The binder covers a patch of the copper resistance protein CopC, from an Anaerolineales bacterium, where neighbouring strands offer mostly small or polar side chains and an adjoining loop presents an aspartate and a phenylalanine. Two helices of this 92-residue minibinder lie against that surface. Every structure and binding outcome here is computed, not measured.

Target sequence: MNKRQLLLIGLFILVLASRPVRPALAHADLVTASPAPGAILTESPAQVSLTFSESVANGTIDLFEADFSRVAGVEPAEAGAAEGLAANLPELPVGIYTVQWAVVSDDGHSVSGSYAFEVRAPAGGGLATWLYWGIGLAVLGALWLQLRRVRQREDRAYGL

Starting binder: DEEIRERLEFFKEHLENNMEQIEYAYYNGDGNYAEIILYMQDIYRAFRALMEKFKDTDAYDELKSLKRYFIRFLRREFGDDDILRRYIRRFE

Predicted structure:
Amino acid sequence: MNKRQLLLIGLFILVLASRPVRPALAHADLVTASPAPGAILTESPAQVSLTFSESVANGTIDLFEADFSRVAGVEPAEAGAAEGLAANLPELPVGIYTVQWAVVSDDGHSVSGSYAFEVRAPAGGGLATWLYWGIGLAVLGALWLQLRRVRQREDRAYGL
Amino acid sequence: DEEIRERLEFFKEHLENNMEQIEYAYYNGDGNYAEIILYMQDIYRAFRALMEKFKDTDAYDELKSLKRYFIRFLRREFGDDDILRRYIRRFE
């Protein structure tokens, strides 16, 4: 096989390996999500905010607990863009949550999807704070005792 | 009873969405196994939670059947992938 045949085979393989991108004409695809899929948060998120590859309408967002009970108090929110969908969340206790969304794309097709995120208790922050205050109190206590010793020596000197 | 059936319907919808997302990410991603493994782990955790919650109900048998269906899907689509095979075996 000569060099030209190898180049043509290589180009042909490259063309075959370069699969056409998924047709965007058929669906609105989720581009970004906040909280992101798989996100681990140490605070309850105030909002779910989604951005799609095209304008969407009639969107819904539902939230479910780990046992797939529906979370009450999820309310529609202003998305700020035609490609966006948002909902305000209630305070979420520690747990795993599933976001389920559905929209109608510009071409009239219904699209839905879902993903999970986790709300977790802050790790170590409370412990580090208690340790810091404990050390601070110990230092203040030591300074106070030292100052008391100095005052006692001054009082004796004056009493002389 | 109706609450259990409703939760199962939401989970089935989540399972189908995740299966589509896994398949799409595998065939259209640039070797992004982390995303695929994340979706598989999310489903695994959901099965664990639901099967523990409903272990004394008819829903448990349905969840077992759905789990077998999901594992068969993973094996059929990704059983020849050395990286994903290890994670599929953990789920079994």

Each variant carries replacements in the binder and is compared with the parent, the best design so far. Replacements are carried forward only when the variant improves on that parent.

## Variant 1: position 10

The replacement p.Phe10Tyr adds a hydroxyl to a ring in the first helix that rests against target Phe64 and Arg70. Owing to this change, the modelled complex weakens. Tyr10 keeps those partners, reaches target Phe68, hydrogen-bonds to Arg70 and makes a backbone hydrogen bond to Gln100. However, the binder shifts, and its Gln21 loses a hydrogen bond to the target's Ser114 backbone while its Glu13 stops packing against Gln100. These losses may outweigh the local gains.

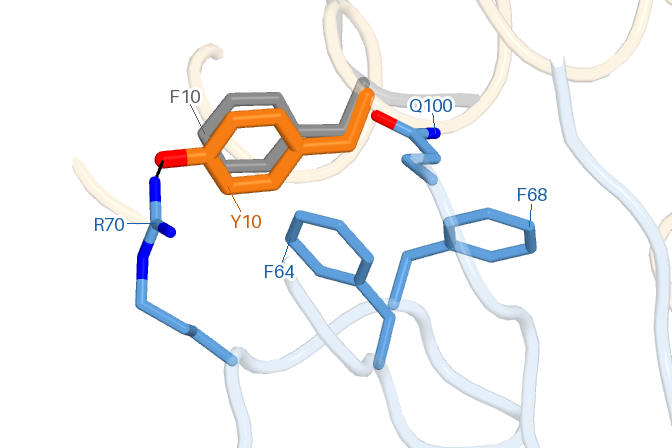
Position 10 in p.Phe10Tyr, with the old binder laid onto the new pose, the old side chain gray, the new one orange and target Phe64, Phe68, Arg70 and Gln100 blue. The close-ups each come from a single predicted structure, whose polar contacts are dashed; a bond that most other predictions lack is treated as absent in the text.

## Variant 2: position 27

In p.Tyr27Val, a first-helix residue with no lasting target contact becomes smaller. For this binder, the replacement is predicted to be roughly binding-neutral, and the parent stays. Val27 also finds no steady partner, which may explain the tolerance, although binder Asn17 and Gln21 lose their hydrogen bonds to target Ser114.

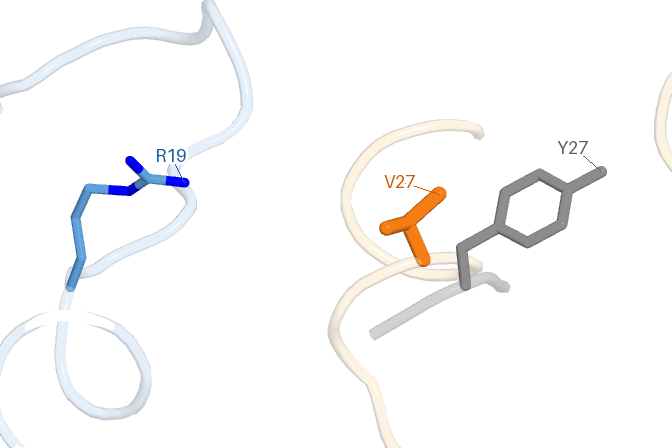
The p.Tyr27Val replacement near target Arg19.

## Variant 3: position 11

The replacement p.Phe11Tyr alters a first-helix ring that leans on target Phe68. Carrying it, the design is predicted to be a much weaker binder than the parent. It cannot be placed reliably on the target, so its contacts are unknown. Perhaps this greasy site offers the hydroxyl no partner to make up for lost water.

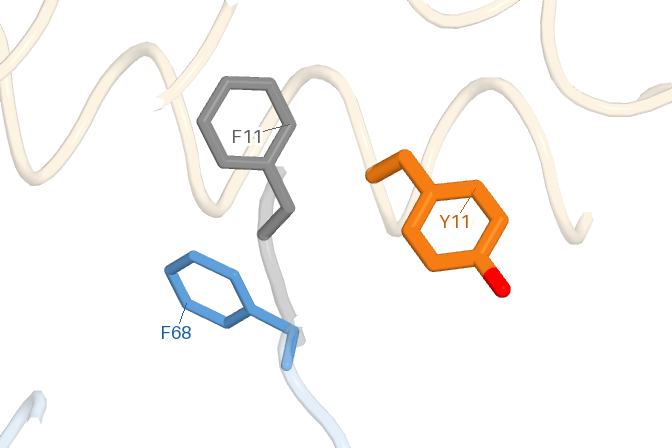
The p.Phe11Tyr variant laid onto the earlier pose, beside target Phe68.

## Variant 4: position 10

With p.Phe10Asn, a small amide replaces the ring touching target Phe64 and Arg70. Here the computed call is that binding is down. Asn10 keeps Phe64 and hydrogen-bonds to the target's Phe68 backbone, but leaves Arg70. The binder shifts: its Asn17 trades a hydrogen bond with target Ser114 for one with Ser112, and its Tyr24 bonds to target Asp29. With gains and losses mixed, the contacts offer no clear explanation.

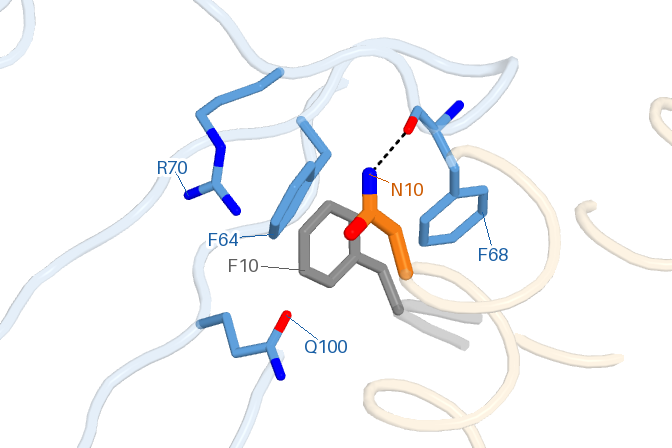
The p.Phe10Asn replacement with target Phe64, Phe68, Arg70 and Gln100.

## Variant 5: positions 11 and 50

The pair p.Phe11Ile + p.Leu50Ser changes both helices. Both old residues touch target Phe68, and Leu50 also meets Asp67. After these replacements, the binder is expected to bind far more loosely. No dependable arrangement emerges. Thinning the nonpolar cover around Phe68 is a plausible cause, but neither replacement can be blamed individually.

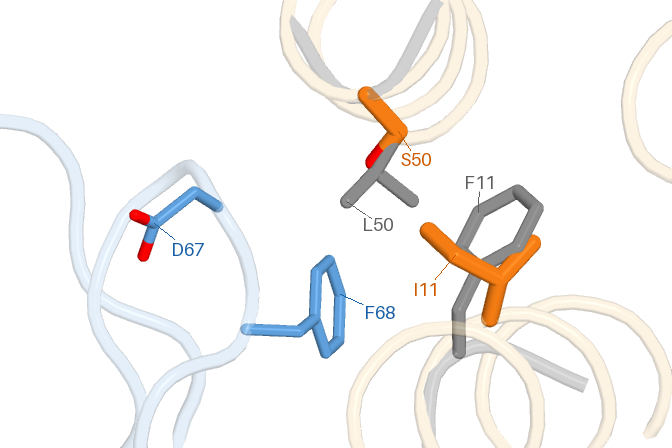
The p.Phe11Ile + p.Leu50Ser variant laid onto the earlier pose, with target Asp67 and Phe68.

## Variant 6: positions 10 and 46

In p.Phe10Leu + p.Ala46Pro, the old ring contacts target Phe64 and Arg70, while the alanine, in the second helix, sits against target Phe68. The pair makes predicted binding much weaker, leaving the binder's position uncertain. Proline lacks the backbone hydrogen a helix needs and may distort this one, though the leucine could also contribute.

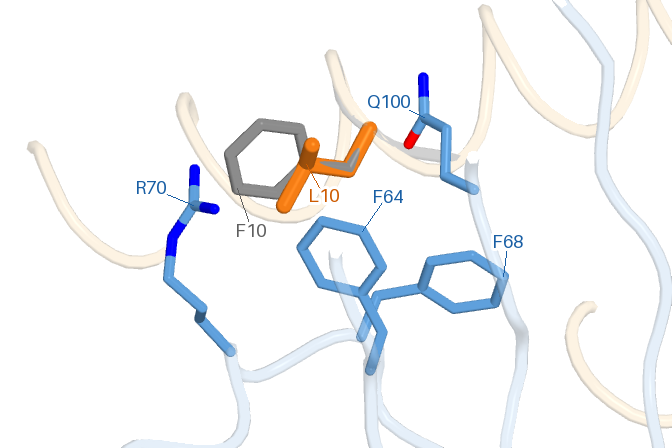
The p.Phe10Leu replacement, with the variant laid onto the earlier pose, among target Phe64, Phe68, Arg70 and Gln100.

## Variant 7: position 53

The replacement p.Lys53Thr shortens a second-helix side chain that only grazes target Asp67. Owing to it, the predicted complex weakens sharply and has no trustworthy geometry. So faint a contact hardly explains this. Losing a positive charge near the aspartate may matter, as may threonine's poorer fit in helices.

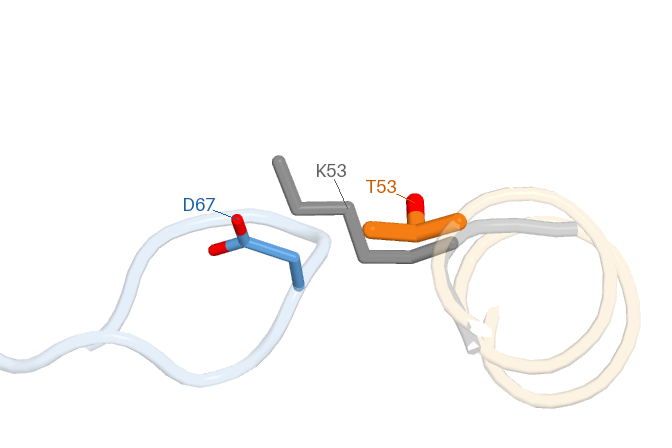
The p.Lys53Thr variant laid onto the earlier pose, near target Asp67.

## Variant 8: position 21

In p.Gln21Lys, an amine replaces the first-helix amide that hydrogen-bonds to the target's Ser114 backbone. For this binder, the change hinders modelled binding. Lys21 merely brushes target Trp101 and Gly113, although binder Asp42 gains contact with target Ala116. Glutamine can both donate and accept hydrogen bonds, which may suit an exposed strand backbone better than lysine, which only donates.

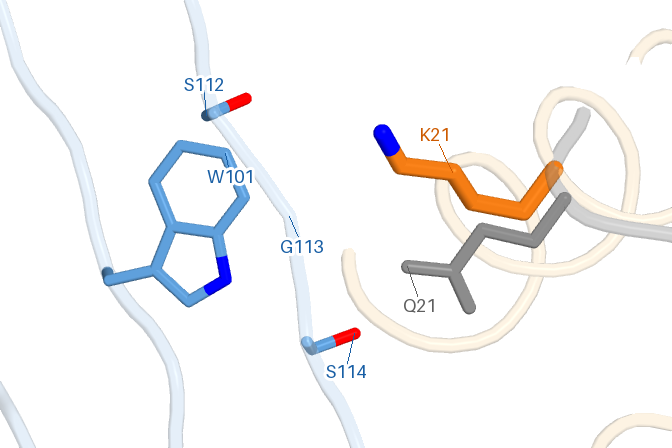
The p.Gln21Lys replacement beside target Trp101, Ser112, Gly113 and Ser114.

## Variant 9: position 17

The replacement p.Asn17Ile removes a first-helix amide that touches target Gly113 and hydrogen-bonds to Ser114. Carrying it, the design is predicted to be a stronger binder, and it becomes the parent. Ile17 spreads across target Gln100, Ser112, Gly113 and Ser114. Elsewhere, binder Lys53 settles against target Asp67, and binder His14 loses touch with target Tyr115. Broader packing probably repays the lost hydrogen bond, since glycine and serine leave room for a branched side chain to approach the strand.

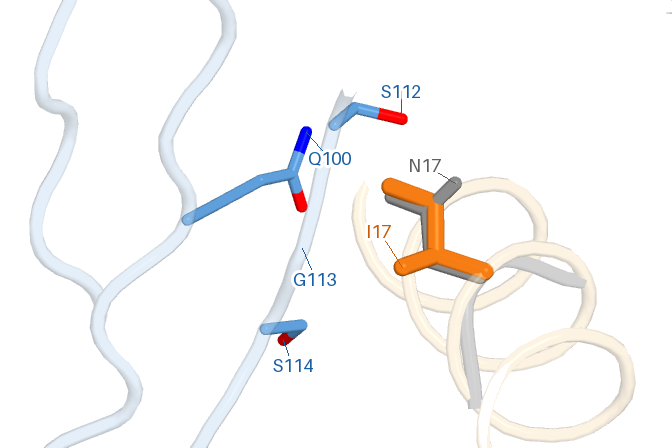
The p.Asn17Ile replacement, with the old binder laid onto the new pose, against target Gln100, Ser112, Gly113 and Ser114.

## Variant 10: positions 10 and 50

The pair p.Phe10Trp + p.Leu50Ala enlarges a ring now touching target Phe64, Phe68 and Arg70, and trims the leucine against target Asp67 and Phe68. The computed call is that binding is far down, with no credible placement. Tryptophan may crowd the site, or alanine may leave a gap; the pair cannot separate these possibilities.

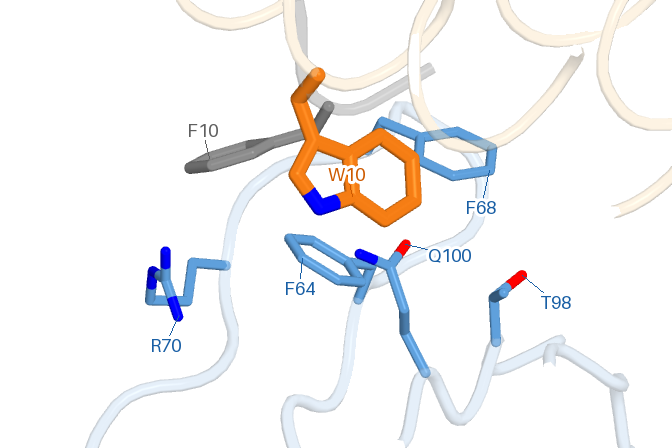
The p.Phe10Trp replacement, with the variant laid onto the earlier pose, among target Phe64, Phe68, Arg70, Thr98 and Gln100.

## Variant 11: position 7

In p.Arg7Asn, the old first-helix residue lies along target Asp67, Phe68 and Ser69 and forms a salt bridge with Asp67. After the replacement, the binder is expected to bind much more loosely, and its placement becomes unreliable. Short, neutral asparagine cannot supply the salt bridge and probably lacks the reach to cover this loop.

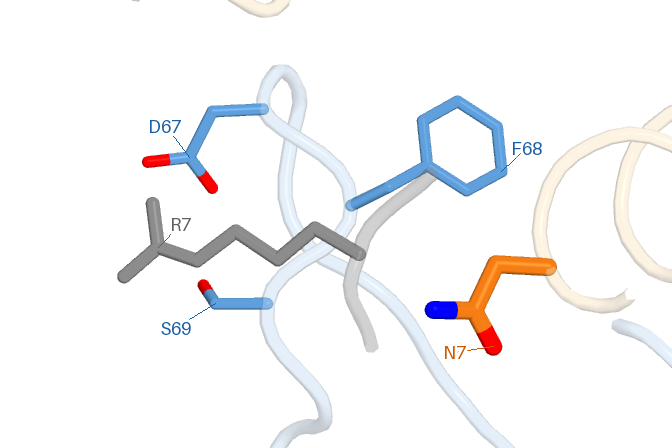
The p.Arg7Asn variant laid onto the earlier pose, with target Asp67, Phe68 and Ser69.

## Variant 12: position 18

The replacement p.Asn18Ser changes a first-helix residue without a persistent target partner. It makes predicted binding stronger and joins Ile17 in the parent. Ser18 has no steady partner either, and binder Glu13 loses its hydrogen bond to target Gln100. The contacts do not account for the gain.

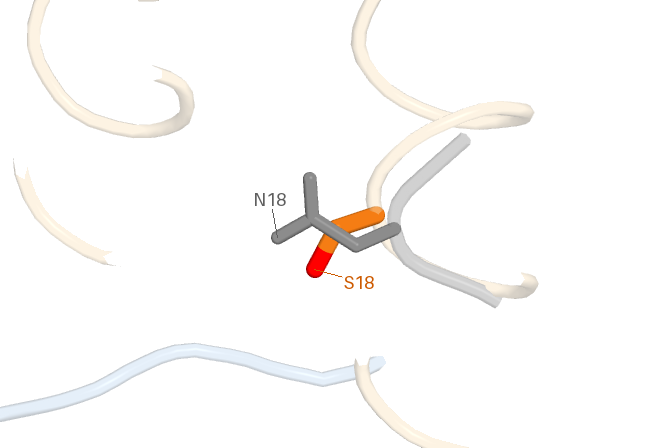
The p.Asn18Ser replacement, with no target residue close enough to draw.

## Variant 13: position 14

With p.His14Ser, the first helix loses a ring that touches target Phe68, Thr98 and Ser114 and hydrogen-bonds to Ser114. Owing to this, the modelled complex weakens greatly and has no reliable structure. Histidine links the target's loop to its strands, and serine is probably too short to span them.

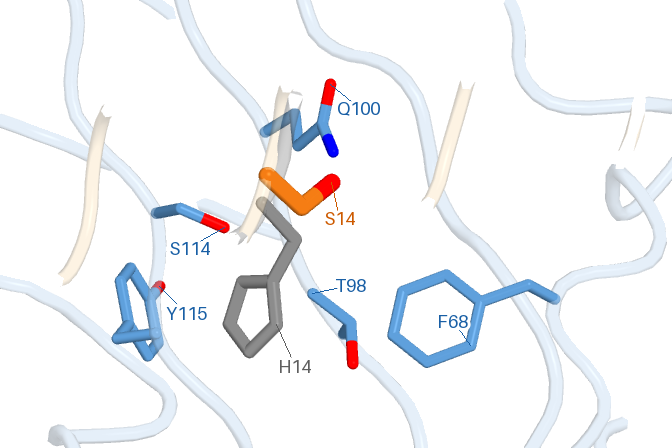
The p.His14Ser variant laid onto the earlier pose, with target Phe68, Thr98, Gln100, Ser114 and Tyr115.

## Variant 14: position 14

The replacement p.His14Pro removes the same ring from target Phe68, Thr98 and Ser114. For this binder, it severely hinders predicted binding, again leaving the placement in doubt. Proline may bend the helix, but the result with serine suggests that losing histidine's reach and hydrogen bond could suffice.

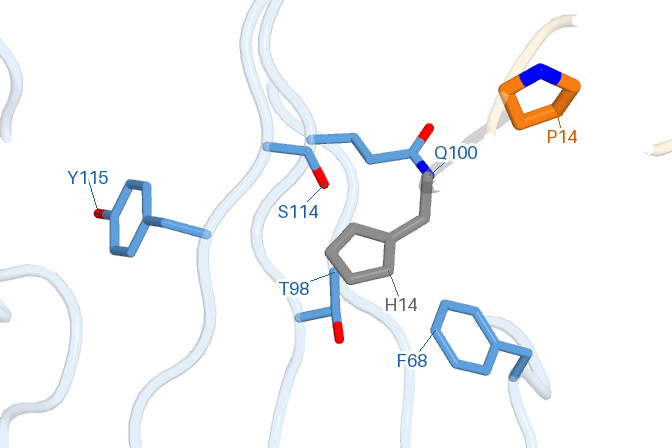
The p.His14Pro variant laid onto the earlier pose, with target Phe68, Thr98, Gln100, Ser114 and Tyr115.

## Variant 15: positions 10 and 30

In p.Phe10Asn + p.Asp30Gly, the old phenylalanine touches target Phe64, Phe68 and Arg70 and makes a backbone hydrogen bond to Gln100. The aspartate sits in a binder loop with no steady target contact. Carrying both replacements, the design is predicted to be a stronger binder than the parent, and both are kept. Asn10 touches Phe64 and Phe68 and hydrogen-bonds to the Phe68 backbone, while Gly30 has no lasting partner. Binder Gln21 gains packing with target Ser114, and binder Tyr24 again bonds to target Asp29.

Asn10 alone lowered predicted binding in the starting design, so its value may depend on Ile17, Ser18 or Gly30. Alternatively, a more flexible loop may drive the gain. Neither replacement is isolated in this parent.

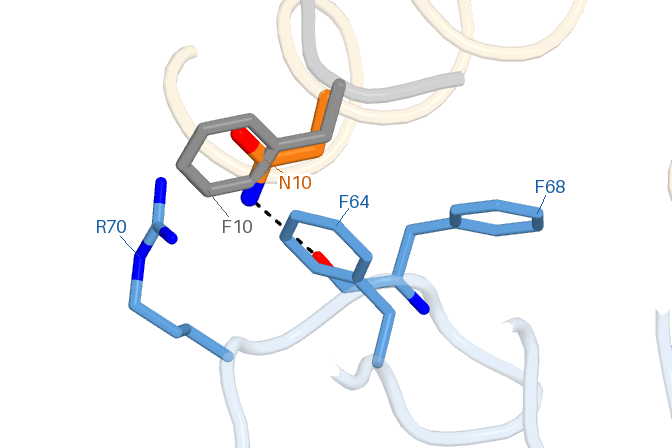
The p.Phe10Asn replacement beside target Phe64, Phe68 and Arg70.

## What the target wants

The best design overall carries p.Phe10Asn + p.Asn17Ile + p.Asn18Ser + p.Asp30Gly. It is predicted to bind far better than the start, with a confidently modelled interface.

Final binder: DEEIRERLENFKEHLEISMEQIEYAYYNGGGNYAEIILYMQDIYRAFRALMEKFKDTDAYDELKSLKRYFIRFLRREFGDDDILRRYIRRFE

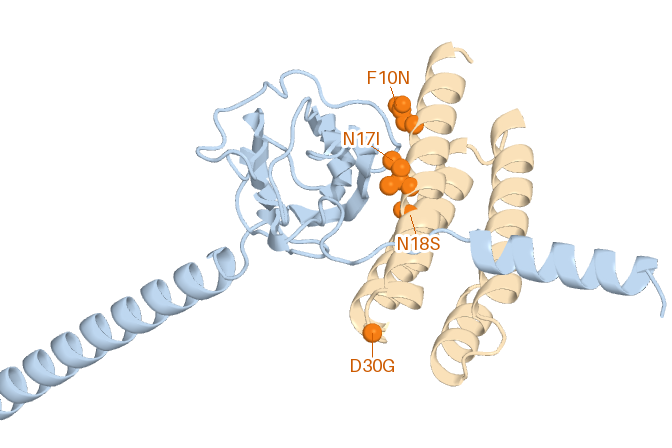
The whole final complex, with the target pale blue, the binder pale orange and side chains that differ from the start as orange spheres.

At the target's loop, the predictions favor long, positive side chains beside Asp67, where binder Arg7 and Lys53 both end up forming salt bridges. They also favor nonpolar cover for target Phe68 from binder Phe11, Ala46 and Leu50, although the last two were changed only in pairs.

Along the strands, they favor histidine at binder position 14 for packing and hydrogen bonding, a branched hydrophobe at 17, and glutamine at 21 to meet the target's Ser114 backbone. Asparagine at 10 is supported only alongside the other retained replacements, and position 27 tolerates valine.

The predictions argue against adding a hydroxyl to the rings at 10 or 11, shortening the side chains at 7, 14 or 53, placing lysine at 21, and putting proline in the contacting helices.